# Redesigning a Minibinder Interface, One Variant at a Time

The target is phosphohistidine phosphatase from Cocleimonas.

Target sequence: MKTIYLARHAKSSWNSNAETDFDRPLSSRGEADAKRVGEEMLNRGWLPQKAISSPAIRAKQTSKILCSELNYPIESIQWNSEIYSAYTVTLLHVLTNIDETIDSVMLLGHNPAMEDLLVHLCGFAETHQYKQSNGKLFTTANVVKINADVSWKNLMMHHADLTAMLRPKELDS

Starting binder sequence: QSDPGDPGSPEYQAMLAEEMASLAPEMEANGDTPEEVQAKREILSGTDDMSPEELEAMRRFLAR

Predicted starting complex, target first:
Amino acid sequence: MKTIYLARHAKSSWNSNAETDFDRPLSSRGEADAKRVGEEMLNRGWLPQKAISSPAIRAKQTSKILCSELNYPIESIQWNSEIYSAYTVTLLHVLTNIDETIDSVMLLGHNPAMEDLLVHLCGFAETHQYKQSNGKLFTTANVVKINADVSWKNLMMHHADLTAMLRPKELDS
Amino acid sequence: QSDPGDPGSPEYQAMLAEEMASLAPEMEANGDTPEEVQAKREILSGTDDMSPEELEAMRRFLAR
């Protein structure tokens, strides 16, 4: 069984000195949300053996915060520039190329491709049950846990099970 | 009663959808860089919760 933690970067700032979208950083709320999500991942035992992330600054910051809370070595994070502007097929290929000795991965990236990947892996009916009251499924700083009973290589041809959705706003009540 | 500043409220979502619709012509009319394309894809997916001030900041960022 393979475990996939699909993670979307936390809320970014539009009021920064960044010259490009690639360099746009997290907001203060985004940093706080990422910390709370990382703490909750640790409490749940959501401990990926491998972390793969977009190198865009908001994604890099999110991945470093999450991995710090999980005691995952920051230097071990795999930065993959293809994730920044990926479509779903590219993200799926990233997963299918994972070494088969790895049993759990965190993949951190951007919408719409991350949400499309979630729907592709788990299907419309299953993912629809997790939609929020505003109709949104996979918002900033969300992490979803997925189980797939196949090898990484065969993931493209098989259904995966959505087991839980972690959202920072559900942790503040 | 919903709070218009609450990202989960129908009023907030209606405001955000209206703001996205007003941005679409500007976003499509420009010769976009790859970074601008990704920014627009993410925004048009409707996934970020933004205040009116944040939406204005976003407009300024995209107009540069």

Structures and outcomes alike are computed, not measured: each effect on binding is inferred from how a structure prediction model scored the interface.

1. The first variant carries A39V/F61Y, on helices 2 and 3 of the binder, with the starting design as the baseline. The model suggests that A39V/F61Y leaves affinity for the target about where it was. A39 packs on the target's D21, and V39 does the same. F61 packs on target residues W14, A18, T20, D21 and R24. Y61 keeps W14 and R24 and adds hydrogen bonds to the backbone of T20 and D21. The tyrosine probably exchanges some nonpolar packing for polar contact, with little net change, though the two edits are not separated here. The starting design remains the baseline.

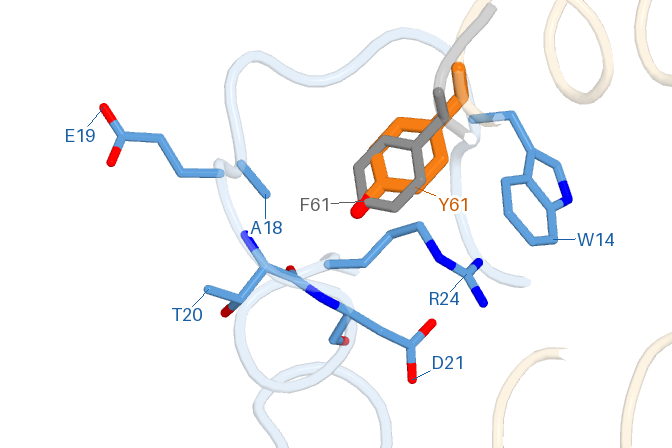
Close-up of F61Y, with the old side chain in gray, the new one in orange, and target residues including W14, T20, D21 and R24 in blue. The close-ups each come from a single predicted structure, whose polar contacts are dashed; the text counts only contacts that most of the models share.

2. The next variant is T47D, near the end of helix 2. In terms of binding the target, T47D presumably makes the binder roughly on par with the running best. In the baseline, T47 hydrogen-bonds to the target's R8 and packs on its N111. The model does not settle D47 in a definite position, so no replacement contacts can be read. An acid might be expected to suit a site beside an arginine, but the prediction shows no such benefit, and the contacts do not explain why. The baseline is unchanged.

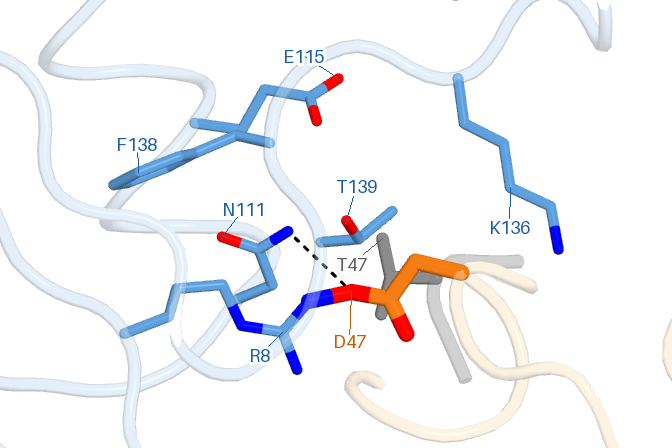
Close-up of T47D, with target residues including R8, N111 and K136.

3. D48S changes the loop that follows helix 2. The D48S variant's grip on the target is predicted to be looser than before. D48 forms a salt bridge with the target's R8, whereas S48 has no reliably predicted placement. Serine is small and uncharged, so it cannot replace that salt bridge, which is the likely reason for the decline. The starting design is kept as the baseline.

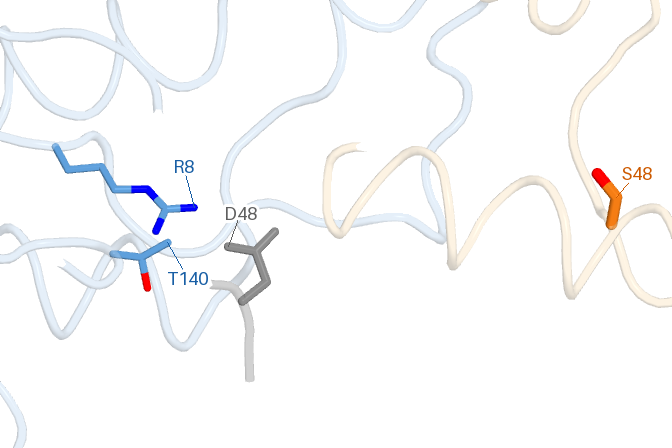
Close-up of D48S laid onto the earlier design's pose, with target residues R8 and T140.

4. R41E reverses a charge on helix 2. Carrying R41E, the binder is, in relation to the running best, computed to be impaired in binding. R41 hydrogen-bonds to the backbone of the target's S85 and A86 and packs on Y87 and P112. The position of E41 is uncertain, and none of these contacts can be assigned to it. Glutamate is shorter than arginine and carries the opposite charge, so it is probably a poor substitute here. The edit is not carried forward.

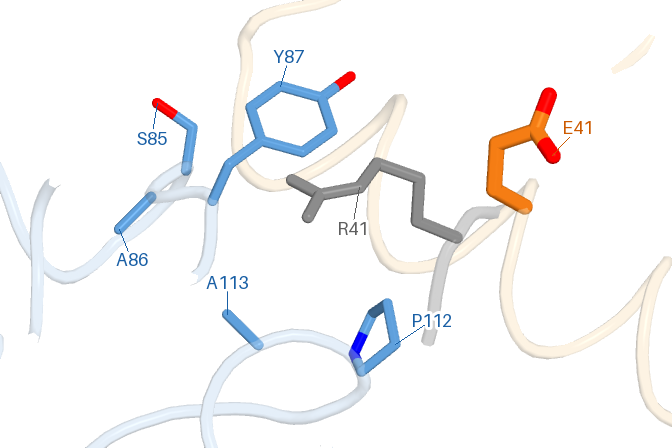
Close-up of R41E laid onto the earlier design's pose, with target residues including S85, A86, Y87 and P112.

5. E54N removes a charge from helix 3. The model suggests that E54N leaves affinity for the target lower than before. E54 makes a salt bridge with the target's K11. Asparagine is polar but neutral, so it cannot make that ionic contact, and the prediction leaves N54 without a dependable position. Loss of the charge pairing is the simplest inference. The starting design is still the baseline.

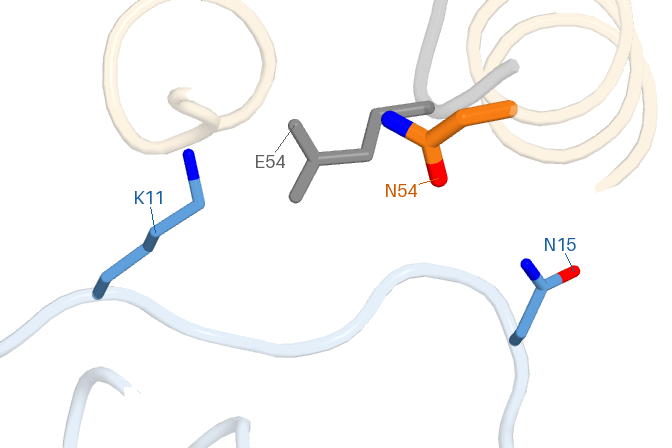
Close-up of E54N laid onto the earlier design's pose, with target residues K11 and N15.

6. G46D gives a side chain to a bare position near the end of helix 2. In terms of binding the target, G46D presumably makes the binder superior to the running best. G46 offers only a backbone hydrogen bond to the target's K136. D46 forms salt bridges with R24 and R58, hydrogen-bonds to S12, packs on W14 and makes a backbone hydrogen bond to W14. The binder also shifts: P34 now packs on Y87, and Q38 moves from Y84 and N111 toward A86. An added negative charge among arginines plausibly helps, although the shift may contribute. This variant becomes the new baseline.

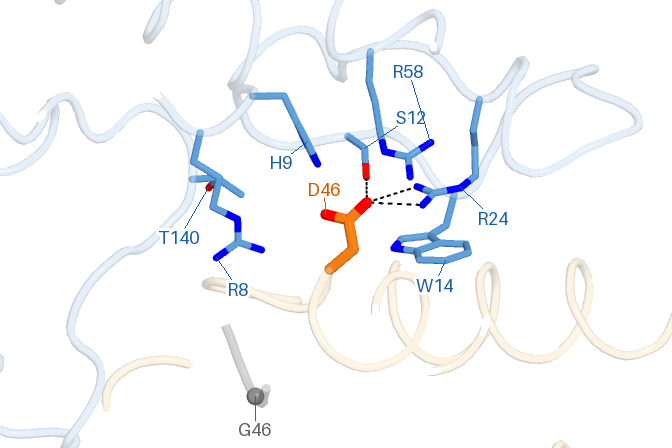
Close-up of G46D with the old binder laid onto the new pose, and target residues including R8, S12, W14, R24 and R58.

7. D48S is now tried again, this time on the baseline that contains D46. The D48S variant's grip on the target is, by prediction, looser than before. In this baseline D48 does more than it did at the start: it forms salt bridges with the target's R8 and K136, hydrogen-bonds to T140 and its backbone, packs on T139 and makes a backbone hydrogen bond to K11. S48 keeps only a marginal contact with K136. Gains elsewhere, including E42 hydrogen-bonding to H9, do not offset the loss. As before, the missing negative charge is the likely cause. The G46D variant stays the baseline.

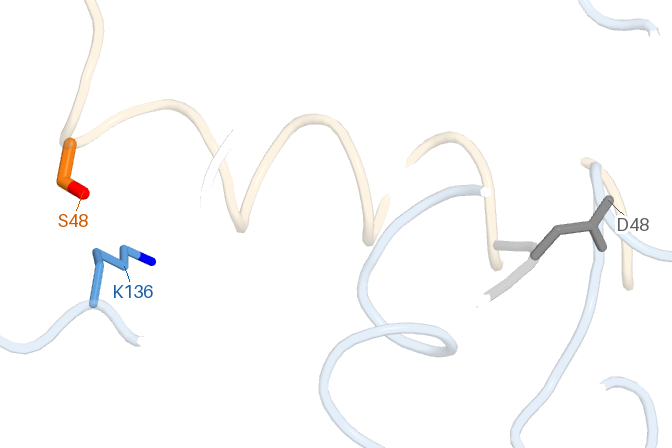
Close-up of D48S with the old binder laid onto the new pose, and target residue K136.

8. R41M replaces the helix 2 arginine with a nonpolar side chain. Carrying R41M, the binder is, in relation to the running best, predicted to be impaired in binding. In the current baseline the only listed contact of R41 is packing on the target's P112. Methionine could in principle pack there too, but M41 is not placed with confidence. It lacks arginine's positive charge, which may matter, yet the contacts alone do not fully explain the result. The baseline does not change.

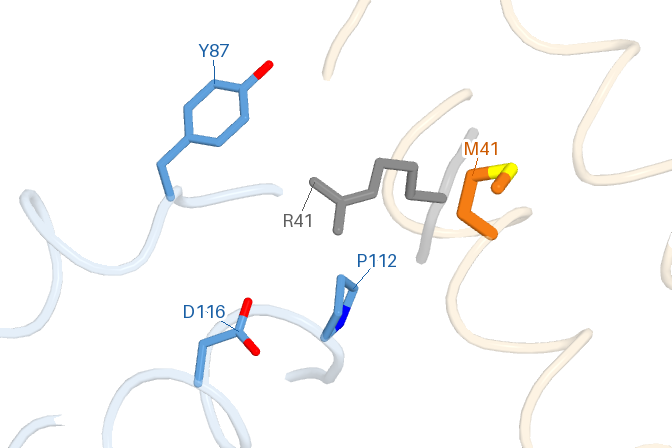
Close-up of R41M, with target residues Y87, P112 and D116.

9. R41H/D49S alters helix 2 and the loop after it. The model suggests that R41H/D49S leaves affinity for the target much lower than before. R41 packs on the target's P112, while D49 forms a salt bridge with K169 and a backbone hydrogen bond to K11. Neither H41 nor S49 has a trustworthy position. Serine cannot supply the charge that D49 offers K169, which probably contributes, but the pair was tested together and the loss cannot be divided between them. Both edits are dropped.

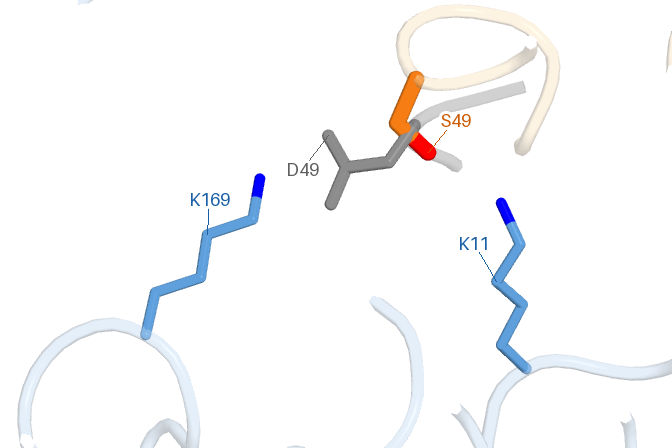
Close-up of D49S from the R41H/D49S variant, with target residues K11 and K169.

10. D46W/D48N changes two acids where helix 2 gives way to the loop. In terms of binding the target, D46W/D48N presumably makes the binder far inferior to the running best. D46 has salt bridges with the target's R24 and R58, and D48 has them with R8 and K136. The model cannot fix either W46 or N48 in place. Two negative charges disappear from a strongly basic part of the target, a likely reason for the large drop, though the share owed to each edit is unknown. The G46D variant remains the baseline.

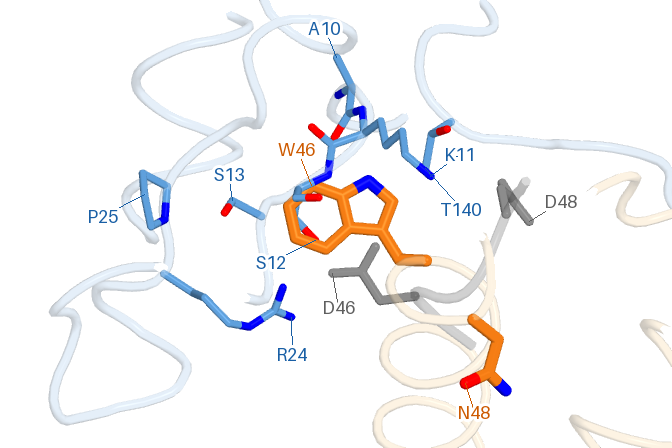
Close-up of D46W/D48N laid onto the earlier design's pose, with target residues including K11, S12, R24 and T140.

11. E42Y/M58I edits helices 2 and 3 together. The E42Y/M58I variant's grip on the target is expected to be looser than before. E42 hydrogen-bonds to the backbone of the target's S85 and packs on S85 and H110, while M58 packs on W14. Both Y42 and I58 are left without a clear placement. Tyrosine is bulkier than glutamate and has no negative charge, which may hurt, but M58I could be responsible in part or whole. Neither edit is retained.

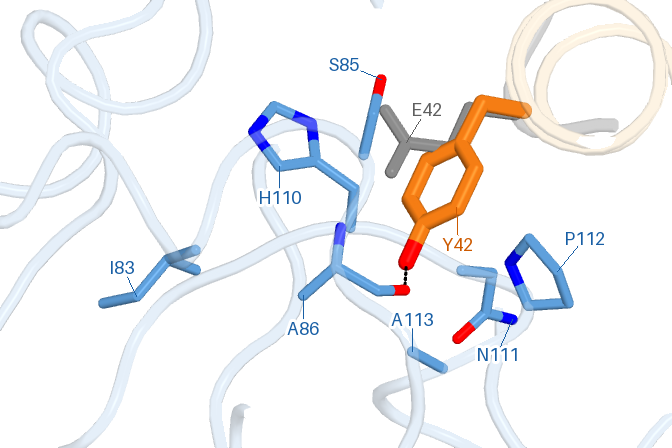
Close-up of E42Y from the E42Y/M58I variant, with target residues including S85, A86, H110 and N111.

12. A39Q places a longer, polar side chain on helix 2. Carrying A39Q, the binder is, in relation to the running best, predicted to be improved in binding. A39 makes only slight contact with the target's S85, whereas Q39 hydrogen-bonds to Y84. One contact is lost elsewhere, the hydrogen bond from S45 to the backbone of N111. Glutamine can reach and hydrogen-bond where alanine cannot, a reasonable explanation for the gain. A39Q joins G46D in the new baseline.

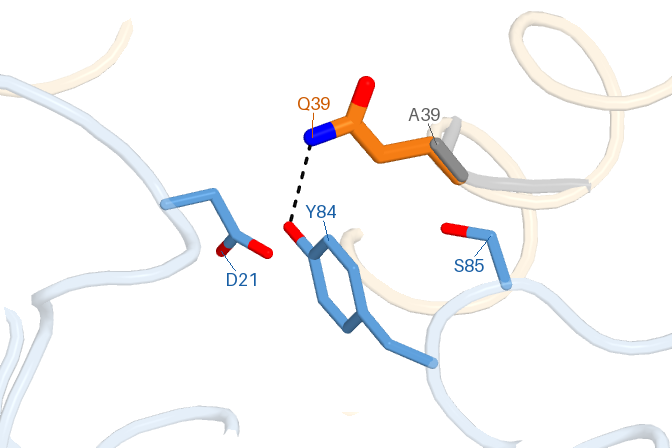
Close-up of A39Q, with target residues D21, Y84 and S85.

13. E42H returns to position 42 on helix 2, now with no second edit. The model suggests that E42H leaves affinity for the target lower than before. E42 hydrogen-bonds to the backbone of S85 and packs on S85 and H110. H42 still finds partners, hydrogen-bonding to the backbone of Y84 and packing on Y84 and H110. However, Q39 loses its hydrogen bond to Y84. The loss of glutamate's negative charge may also count, since histidine cannot provide it. The baseline stays with A39Q and G46D.

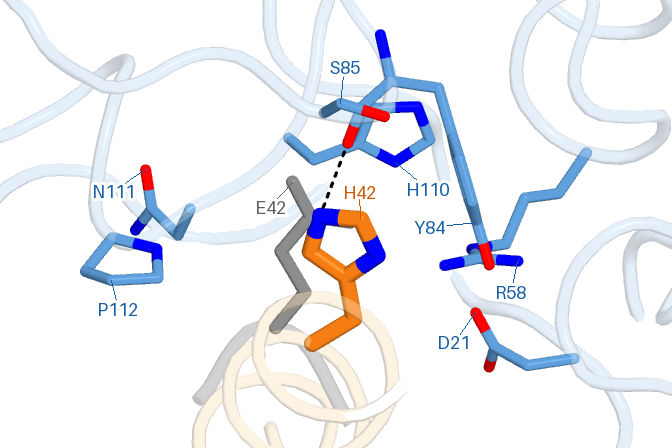
Close-up of E42H, with target residues including R58, Y84, S85 and H110.

14. Q38M makes a helix 2 position nonpolar. In terms of binding the target, Q38M presumably makes the binder superior to the running best. Q38 packs on S85, A86 and Y87 and hydrogen-bonds to the backbone of A86. M38 gives up the hydrogen bond and packs on S85, A86 and P112. The pose shifts as well, bringing G5, P7 and Y12 of the binder against the target's H93. Methionine's nonpolar chain plausibly suits A86 and P112, but the shift may account for some of the gain. Q38M is carried forward.

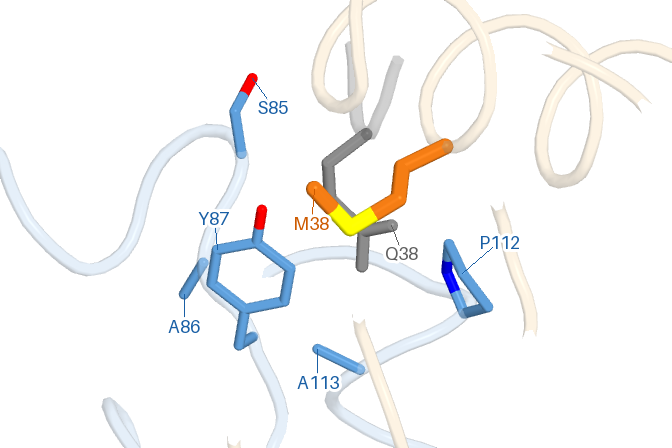
Close-up of Q38M, with target residues including S85, A86, Y87 and P112.

15. S2P/D3Y edits the loop at the binder's start. The S2P/D3Y variant's grip on the target is predicted to be tighter than before. Neither S2 nor P2 makes a lasting contact with the target. D3 only brushes K153, while Y3 packs on T96 and K153 and hydrogen-bonds to N97. Nearby, E11 gains packing on M156 and M15 on T88. Tyrosine's ring and hydroxyl allow both kinds of contact, so D3Y is the likelier contributor, although the edits are not tested apart. Both enter the new baseline.

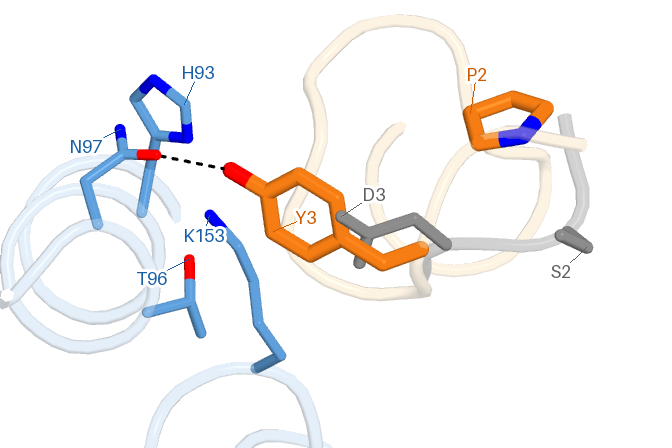
Close-up of S2P/D3Y, with target residues H93, T96, N97 and K153.

16. Y3F/E19K changes the opening loop and helix 1. Carrying Y3F/E19K, the binder is, in relation to the running best, computed to be severely impaired in binding. Y3 packs on T96 and K153 and hydrogen-bonds to N97; F3 keeps no stable contact. E19 packs on Y87 and T88 and hydrogen-bonds to T88 and to the backbone of T88 and V89. K19 retains packing on Y87 and gains a salt bridge with D116. Phenylalanine lacks the hydroxyl needed to hydrogen-bond with N97, a plausible part of the loss, but the edits' separate effects are unknown. The baseline is kept.

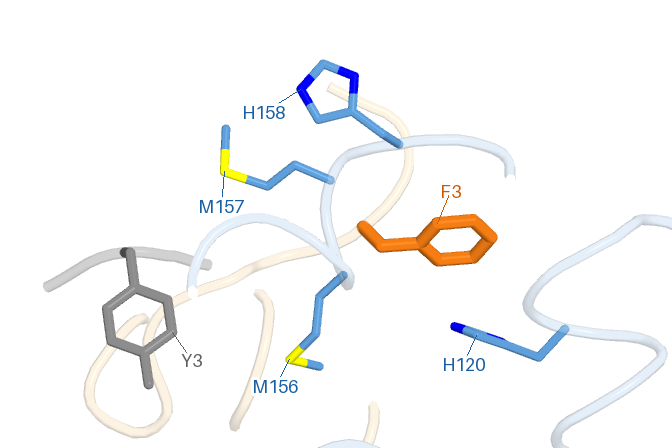
Close-up of Y3F from the Y3F/E19K variant, with the old binder laid onto the new pose and target residues H120, M156, M157 and H158.

17. R60A trims a long side chain on helix 3. The model suggests that R60A leaves affinity for the target about where it was. R60 has no lasting contact with the target in this baseline, and neither does A60. The one listed change is that F61 now also packs on the target's E19. With no contact to lose at position 60, a neutral result is unsurprising. The edit is not adopted.

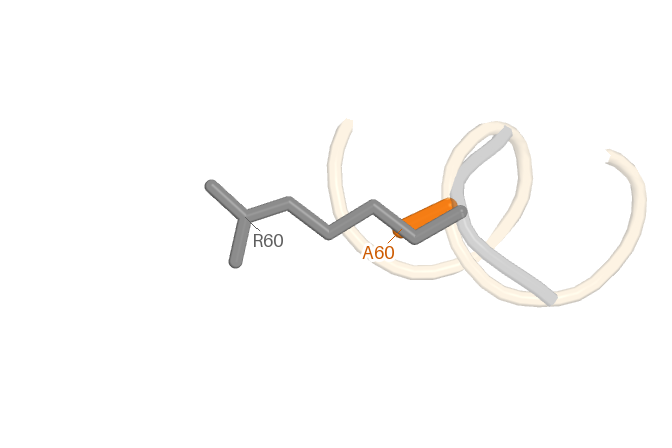
Close-up of R60A, where no target residue lies close enough to be drawn.

18. S22N exchanges one small polar residue for a larger one on helix 1. In terms of binding the target, S22N presumably makes the binder about on par with the running best. Neither S22 nor N22 makes a stable contact with the target, which fits the lack of change. The baseline stands.

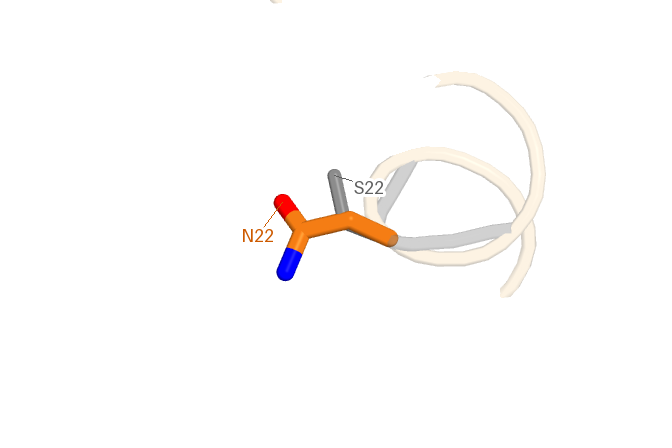
Close-up of S22N, where no target residue lies close enough to be drawn.

The overall best is therefore the variant from trial 15, which carries S2P, D3Y, Q38M, A39Q and G46D. It is predicted to bind far better than the starting design.

Final binder sequence: QPYPGDPGSPEYQAMLAEEMASLAPEMEANGDTPEEVMQKREILSDTDDMSPEELEAMRRFLAR

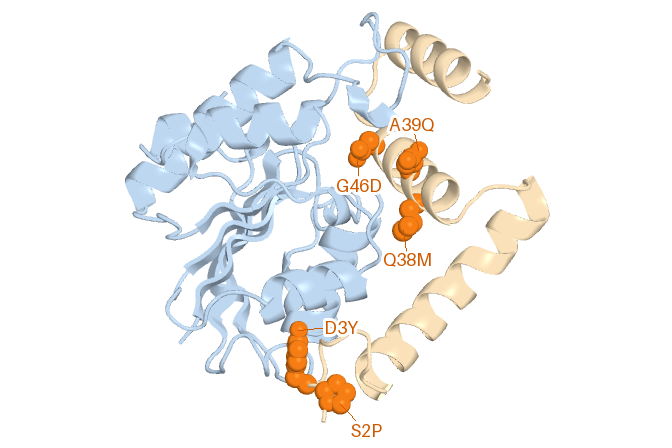
The whole final complex, with the target in pale blue, the binder in pale orange, and side chains that differ from the start shown as orange spheres.

## What this target wants from a binder

The predictions favor acids facing the target's basic residues, R8, K11, R24, R29, R58 and K136. Aspartate at 48 is the best supported: serine is worse on two baselines, and asparagine fares badly alongside D46W. Aspartate is favored over glycine at 46, and glutamate over asparagine at 54. At 42, histidine alone is worse than glutamate, and tyrosine is worse in a paired test. D49 also appears useful, but its only test came with R41H.

Position 41 favors arginine: glutamate and methionine are both predicted to be worse, as is histidine when paired with D49S. Beside it, a nonpolar methionine at 38 suits A86 and P112, and a glutamine at 39 can hydrogen-bond to Y84 and S85. Valine at 39 brought no clear change when tested with F61Y.

At the binder's start, tyrosine at 3 is favored for its contacts with T96, N97 and K153, though both tests there included a second edit. Helix 1 then lays M15 and L16 along T88, V89 and neighboring residues, while E19 hydrogen-bonds to T88. On the other side, M50, A57, M58 and F61 pack around W14. These nonpolar positions are mostly untested, so keeping them is a cautious choice.

What the predictions advise against is removing or reversing charge at the contacting positions, above all several at once. Positions 22 and 60, which have no steady contact in the final design, appear tolerant of the edits tried, and T47D is also about neutral.